The target is an anti-sigma factor antagonist from an unclassified Streptomyces.

Target sequence: MPDPFHTSVTTDPGGDAVLTVSGELDIVTGEELRSRLRTALDRSHTVLLDLSGVTFLDCSGLRVLLWARRQAAAEDVRLLLHAPSPAVDKILRATRLETAFTLCAPSPATAHPLLPASG

Starting binder: SDSLTLSELHRRFGRTRAIRRRFTAETLRSEEGRREFARRVLEADGIPEDDPDYDFIVEILVDLARRAVA

Modelled complex:
């Protein structure tokens, strides 16, 4: 039984958004993530995508991340990937995409470039 | 490591038994075999050929497969 898919978004007054994702990214859940990312990218100057709860990522998930990078570049929005889970980290490294995205963790530093809106 | 074994490649991208059975180490040693693998994976994952990232993902999968059987 796959892990439940869940997303949440927090936006602060400075125009930053934090989108948190958990579960498996596949054809169906990837499209839901894309919809949430579309909204965040349209409304924010910086979008932090927290991938710490993602337990599985396939081509559908990878496509959404690549689409998000392209949209962020086209709209001059900063897209940051935060805390890739081991499953996501393995895939980003194997596909040689870890440099295609700006990653905020696994830095030893505790400072986070973005804070949740409630922070 | 930074690469996938053939077993890992199949587990993550060869989601159906048909793909895993068809795309063995021998098949994936050729560029044609790797490109067919990539197209079949994208088809199985529902990614249409007119997706703006289609060709880029094909190249990613080809590179993964090449390294898996290197």
């Amino acid at each position: 039984m796959p892990d439940p898919f869940h997303t949440s978004v927090t936006t602060d007054p400075g125009g930053d958004a934090v989108l948190t994702v958990s579960g498996e990214l596949d054809i169906v859940t990837g499209e839901e993530l894309r919809s949430r990312l579309r909204t965040a990218l349209d409304r924010s100057h910086t979008v932090l995508l927290d991938l710490s709860g993602v337990t599985f990522l396939d081509c559908s998930g990878l496509r959404v991340l690549l689409w998000a990078r392209r949209q962020a570049a086209a709209e001059d929005v900063r897209l940051l990937l935060h805390a890739p889970s081991p499953a996501v980290d393995k895939i980003l490294r194997a596909t040689r995409l870890e440099t295609a995205f700006t990653l905020c963790a696994p830095s030893p530093a505790t400072a986070h470039p973005l804070l949740p809106a409630s922070g | 490591s930074d690469s996938l074994t053939l077993s890992e490649l199949h587990r993550r991208f060869g989601r159906t038994r048909a793909i895993r059975r068809r795309f063995t180490a021998e098949t994936l040693r050729s560029e044609e075999g790797r490109r067919e693998f990539a197209r079949r994976v994208l088809e199985a994952d529902g990614i249409p050929e007119d997706d703006p990232d289609y060709d880029f993902i094909v190249e990613i999968l080809v590179d993964l497969a090449r390294r898996a059987v290197a």

All structures and binding outcomes here are computed predictions, not assay measurements.

## Variant 1

The starting design is the running best until a variant beats it. This variant puts phenylalanine in place of binder Arg15 and proline in place of Asp63, which form salt bridges with target Asp58 and Arg96, respectively. What is the predicted effect on complex formation?

Result: It is predicted to be disfavoured. Neither new residue keeps steady contact. Both bridges vanish, and proline may also distort its helix.

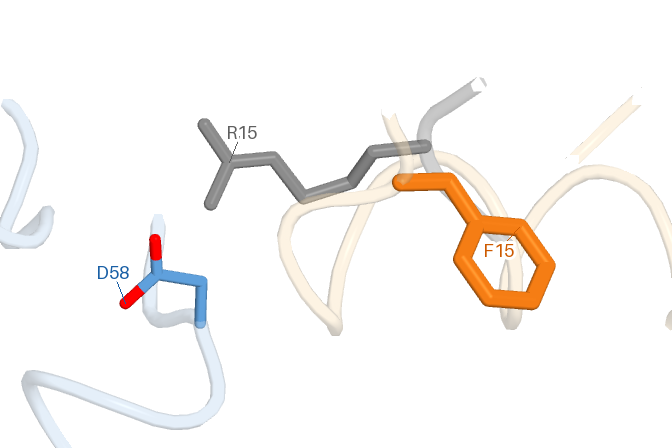
Phenylalanine in place of Arg15 near target Asp58, with the old side chain gray, the new orange and target residues blue. Each close-up shows one of several predicted models, with close polar atoms joined by dashes; the text goes by what most predictions agree on, which may be fewer bonds.

## Variant 2

Binder Leu4, in a loop, rests against target Lys90 and Ala94. Is glutamate in place of Leu4 better, worse or the same for predicted binding?

Result: Worse. Glu4 finds no lasting partner, not even the lysine, suggesting that this spot suits a nonpolar side chain.

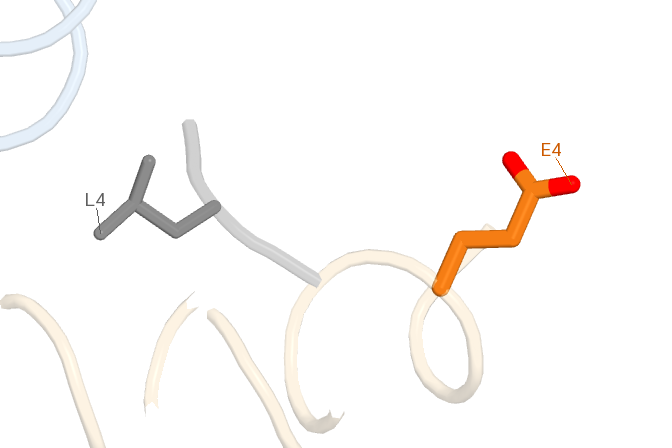
Glutamate in place of Leu4, with the old binder overlaid on the new pose.

## Variant 3

In the binder's last helix, Leu61 touches target Cys59, and Leu64 touches target Ala94 and Thr95. Would isoleucine in place of Leu61, with alanine in place of Leu64, outcompete the running best?

Result: No, it is predicted to lose. Both new residues only graze those partners, so looser packing at either position could be responsible.

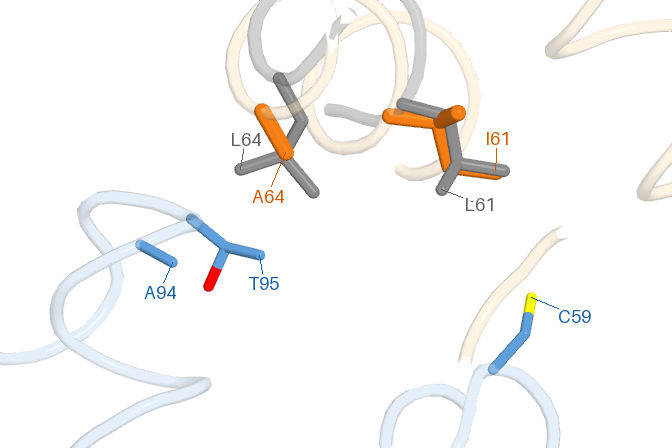
Isoleucine in place of Leu61 and alanine in place of Leu64, with target Cys59, Ala94 and Thr95.

## Variant 4

Binder Ile57, in the same helix, lies against target Arg63 and Leu66. Is threonine in place of Ile57 a predicted gain, loss or wash?

Result: A wash, and it is not kept. Thr57 loses the leucine but still touches the arginine and now hydrogen-bonds to it, perhaps an even trade.

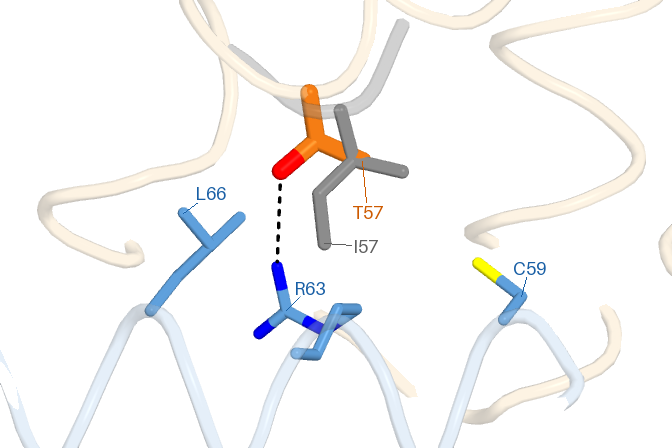
Threonine in place of Ile57, with target Cys59, Arg63 and Leu66.

## Variant 5

Binder Asp45 hydrogen-bonds with target Cys59 and Ser60, close to the like-charged target Asp58. Binder Asp51 forms a salt bridge with target Arg63. Would arginine in place of Asp45, with tyrosine in place of Asp51, bind more weakly or more strongly?

Result: Far more weakly, the prediction says. No reliable bound arrangement emerges, so crowding by arginine and loss of the bridge remain only possible causes.

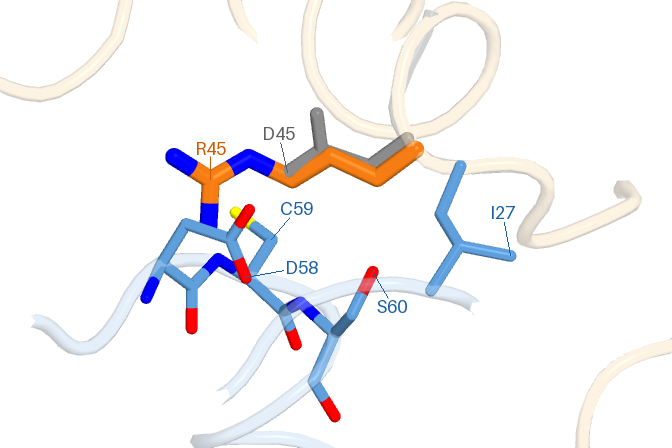
Arginine in place of Asp45, overlaid on the earlier pose, with target Ile27, Asp58, Cys59 and Ser60.

## Variant 6

Binder Glu8 forms a salt bridge with target Lys90, and the loop residue Pro52 touches target Arg70. Does arginine in place of Glu8, with isoleucine in place of Pro52, weaken or strengthen predicted binding?

Result: It weakens it greatly, leaving the binder's placement uncertain. Arg8 might repel the lysine, or the loop might need proline's rigidity.

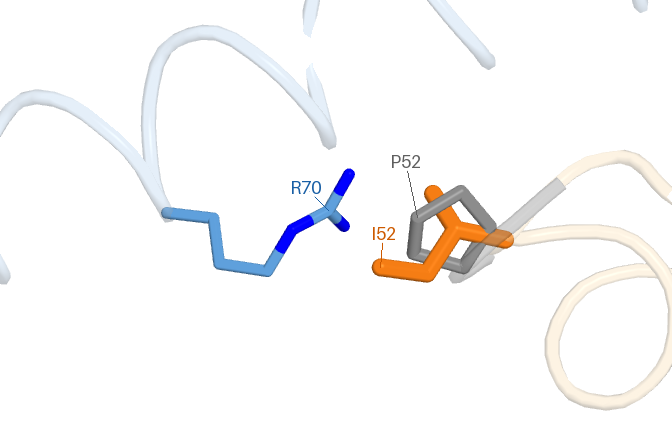
Isoleucine in place of Pro52, with target Arg70.

## Variant 7

How does glutamine in place of binder Glu8, the partner of target Lys90, affect complex formation?

Result: It is predicted to be about unchanged, so Glu8 stays. Gln8 hardly reaches the lysine, suggesting that the bridge contributes little.

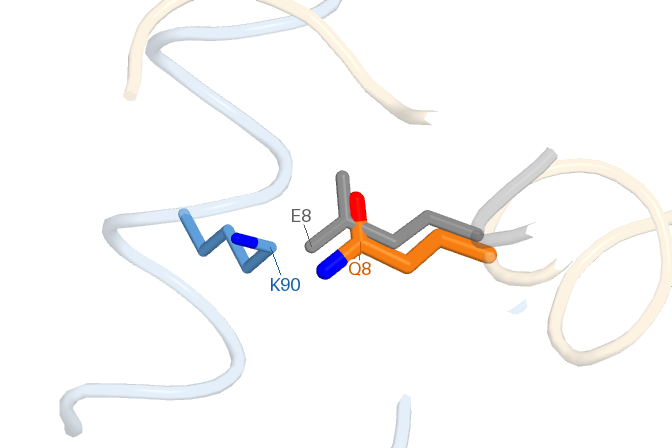
Glutamine in place of Glu8, with target Lys90.

## Variant 8

Is aspartate in place of binder Leu4, which meets target Lys90 and Ala94, better, worse or the same for predicted binding?

Result: Worse. Like glutamate, aspartate makes no stable contact, probably because a charged group cannot replace leucine's nonpolar surface.

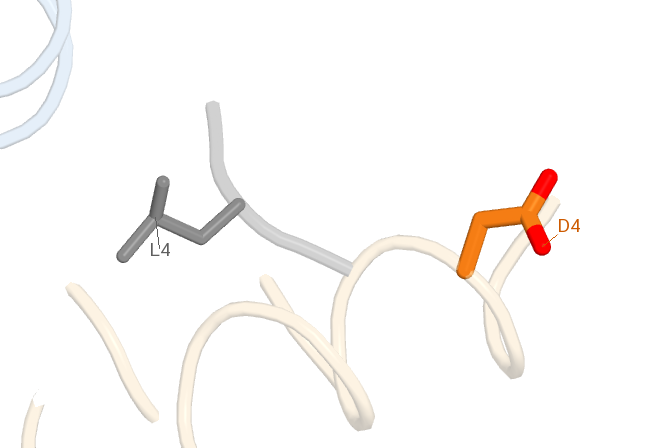
Aspartate in place of Leu4, with the old binder overlaid on the new pose.

## Variant 9

Binder Leu4 touches target Lys90 and Ala94, while the loop residue Ile47 touches target Cys59 and Arg63. Would arginine in place of Leu4, with glutamine in place of Ile47, outcompete the running best?

Result: No, it is expected to lose. Gln47 leaves the cysteine but hydrogen-bonds to the arginine. Arg4 disengages as the acids did, which may be explanation enough, though glutamine's share is unknown.

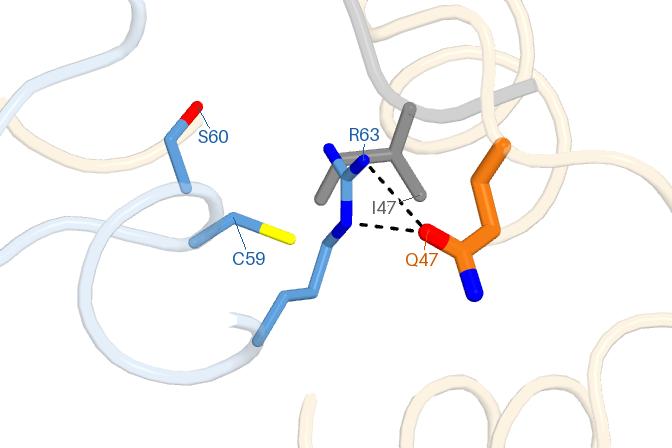
Glutamine in place of Ile47, with target Cys59, Ser60 and Arg63.

## Variant 10

Binder Arg11, in the first helix, has no steady target contact. Is tyrosine in place of Arg11 a predicted gain, loss or wash?

Result: A gain, and the new running best. Tyr11 settles against target Phe56. This aromatic pairing apparently outweighs losing the bridge between binder Arg15 and target Asp58.

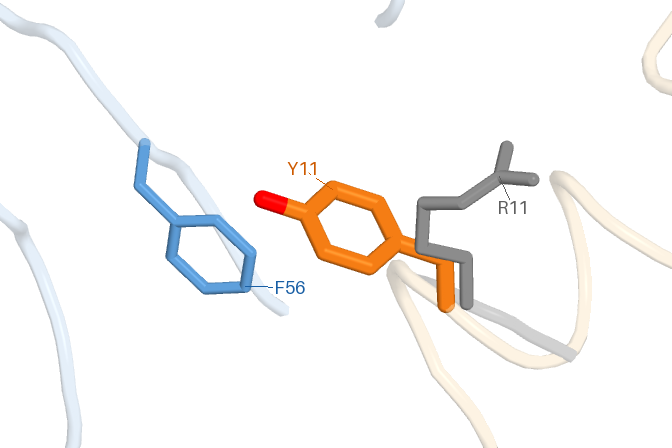
Tyrosine in place of Arg11, with target Phe56.

## Variant 11

Binder Asp45 contacts target Cys59 and Ser60 and sits near target Asp58. Would serine in place of Asp45 bind more weakly or more strongly?

Result: More strongly, by prediction, and it joins Tyr11 in the running best. Ser45 still touches the cysteine, and its backbone still hydrogen-bonds to Ser60. A small, neutral side chain likely relieves repulsion from Asp58 without crowding, although a few other contacts fade.

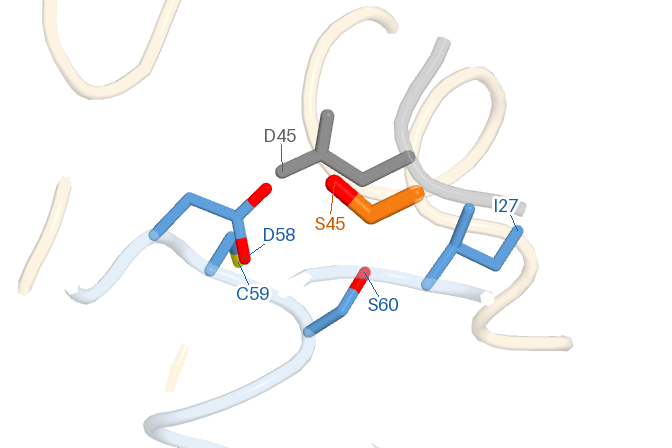
Serine in place of Asp45, with target Ile27, Asp58, Cys59 and Ser60.

## Variant 12

Binder Asp53, in a loop, forms a salt bridge with target Arg70. Does glycine in place of Asp53 weaken or strengthen predicted binding?

Result: It weakens it. Gly53 only brushes the arginine, and binder Pro52 loses its contact there too. The missing charge and a floppier loop may both matter.

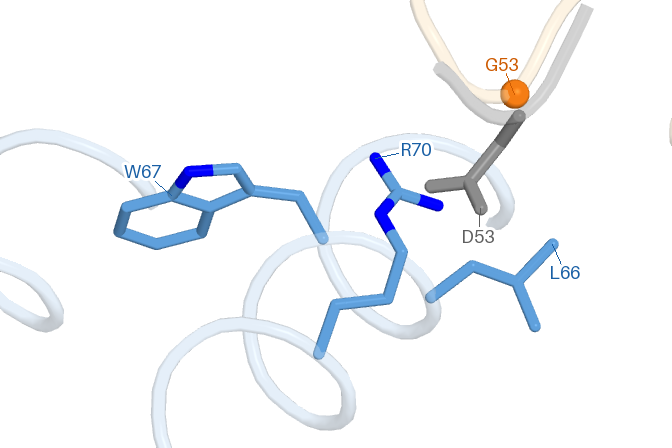
Glycine in place of Asp53, with target Leu66, Trp67 and Arg70.

## Variant 13

Binder Phe13, in the first helix, lies against target Cys59 and Ile91, while Leu61 now only skims that cysteine. How does serine in place of Phe13, with phenylalanine in place of Leu61, affect complex formation?

Result: It is predicted to be strongly disfavoured. Phe61 reaches the cysteine, but Ser13 merely grazes target Asp58, and binder Leu4 and Arg12 lose their contacts. Losing a hydrophobic anchor is plausible, though neither substitution is tested alone.

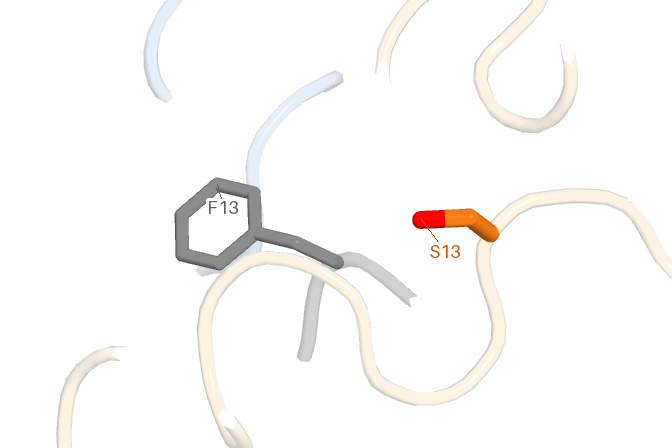
Serine in place of Phe13, with the old binder overlaid on the new pose.

## Variant 14

Binder Tyr11 touches target Phe56, and binder Asp51 pairs with target Arg63. Is methionine in place of Tyr11, with asparagine in place of Asp51, better, worse or the same for predicted binding?

Result: Far worse. Both new residues scarcely meet their partners, and the hydrogen bond from binder Ser45 to target Ser60 disappears. The lost ring, the lost charge or both could be responsible.

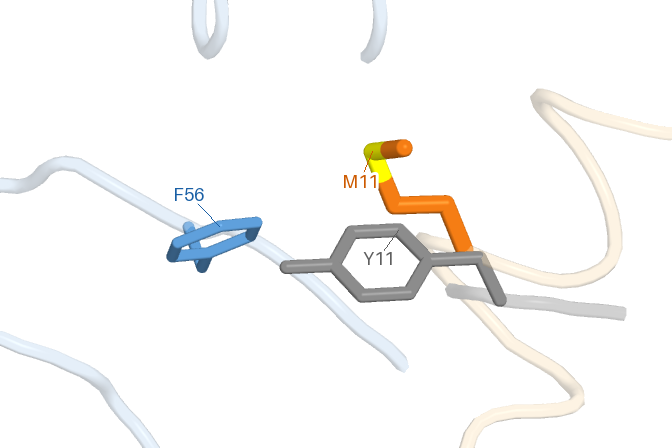
Methionine in place of Tyr11, with target Phe56.

## Variant 15

Binder Pro52 rests against target Arg70. Would methionine in place of Pro52 outcompete the running best?

Result: No, it is predicted to lose. Met52 keeps that contact, so the cause is not obvious locally. Binder Val41 and Ser45 slip off target Cys59, hinting that proline holds the loop in shape.

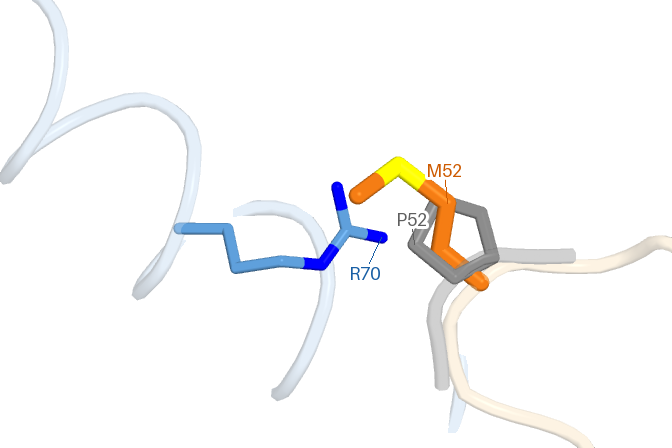
Methionine in place of Pro52, with target Arg70.

## Variant 16

Binder Phe13 touches target Cys59 and Ile91, and Pro52 touches target Arg70. Is valine in place of Phe13, with tyrosine in place of Pro52, a predicted gain, loss or wash?

Result: A large loss, with no dependable model of the complex. Earlier changes at both positions also lost, so either a smaller anchor or a looser loop could contribute.

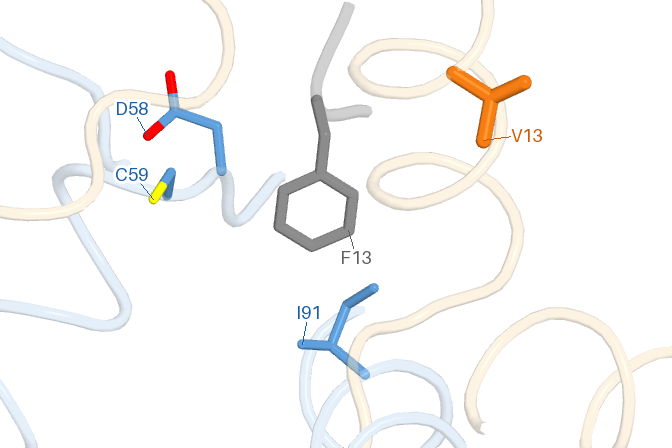
Valine in place of Phe13, overlaid on the earlier pose, with target Asp58, Cys59 and Ile91.

## Variant 17

Binder Arg12, in the first helix, touches target Ile91. The binder's own Phe56, in the last helix, touches target Leu66 and Leu97. Would tyrosine in place of Arg12, with leucine in place of Phe56, bind more weakly or more strongly?

Result: More strongly, in the prediction, making this the running best. Tyr12 spans target Phe56, Lys90 and Ile91, while Leu56 retains only target Leu66. Tyrosine's broader contact is a plausible cause, but the two effects cannot be separated.

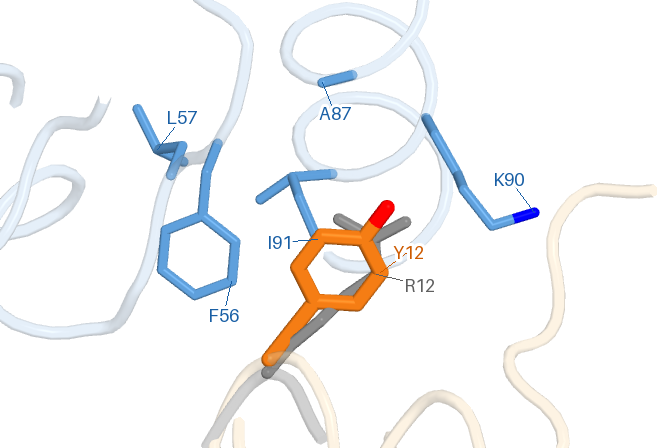
Tyrosine in place of Arg12, with target Phe56, Leu57, Ala87, Lys90 and Ile91.

## What this target wants

The best design overall carries Tyr11, Tyr12, Ser45 and Leu56. It is predicted to bind far better than the start, with a confidently modelled interface.

Final binder: SDSLTLSELHYYFGRTRAIRRRFTAETLRSEEGRREFARRVLEASGIPEDDPDYDLIVEILVDLARRAVA

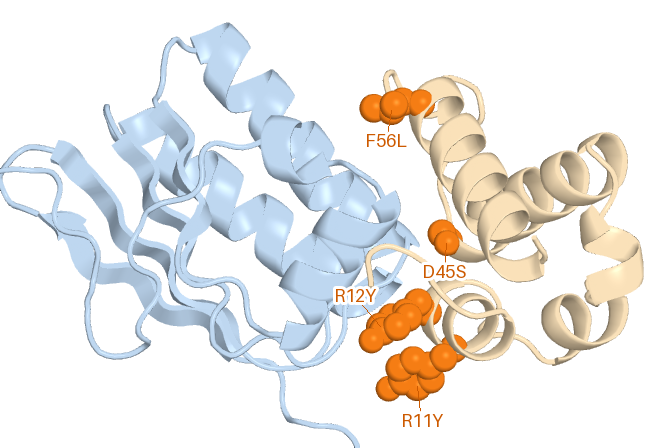
The final complex, with the target pale blue, the binder pale orange and the substituted side chains as orange spheres.

The predictions favour aromatic residues at binder positions 11 to 13, covering target Phe56, Cys59, Lys90 and Ile91, with the clearest evidence at position 11. They favour leucine at position 4 and a small, neutral residue at 45, beside target Asp58.

In the binder's loop, Pro52 and Asp53 are preferred against target Arg70. Asp51 probably helps at target Arg63, though it is never changed alone. In the binder's last helix, nonpolar residues at 56, 57, 60 and 64 cover target Leu66, Ala94, Thr95 and Leu97, while Asp63 pairs with target Arg96. Binder position 57 tolerates threonine, and position 8 tolerates glutamine.

The predictions argue against a charge at binder position 4, an acid at 45, and replacing Pro52 or removing Asp53's side chain. Paired substitutions also caution against shrinking Phe13 or Leu64, or putting proline in the last helix.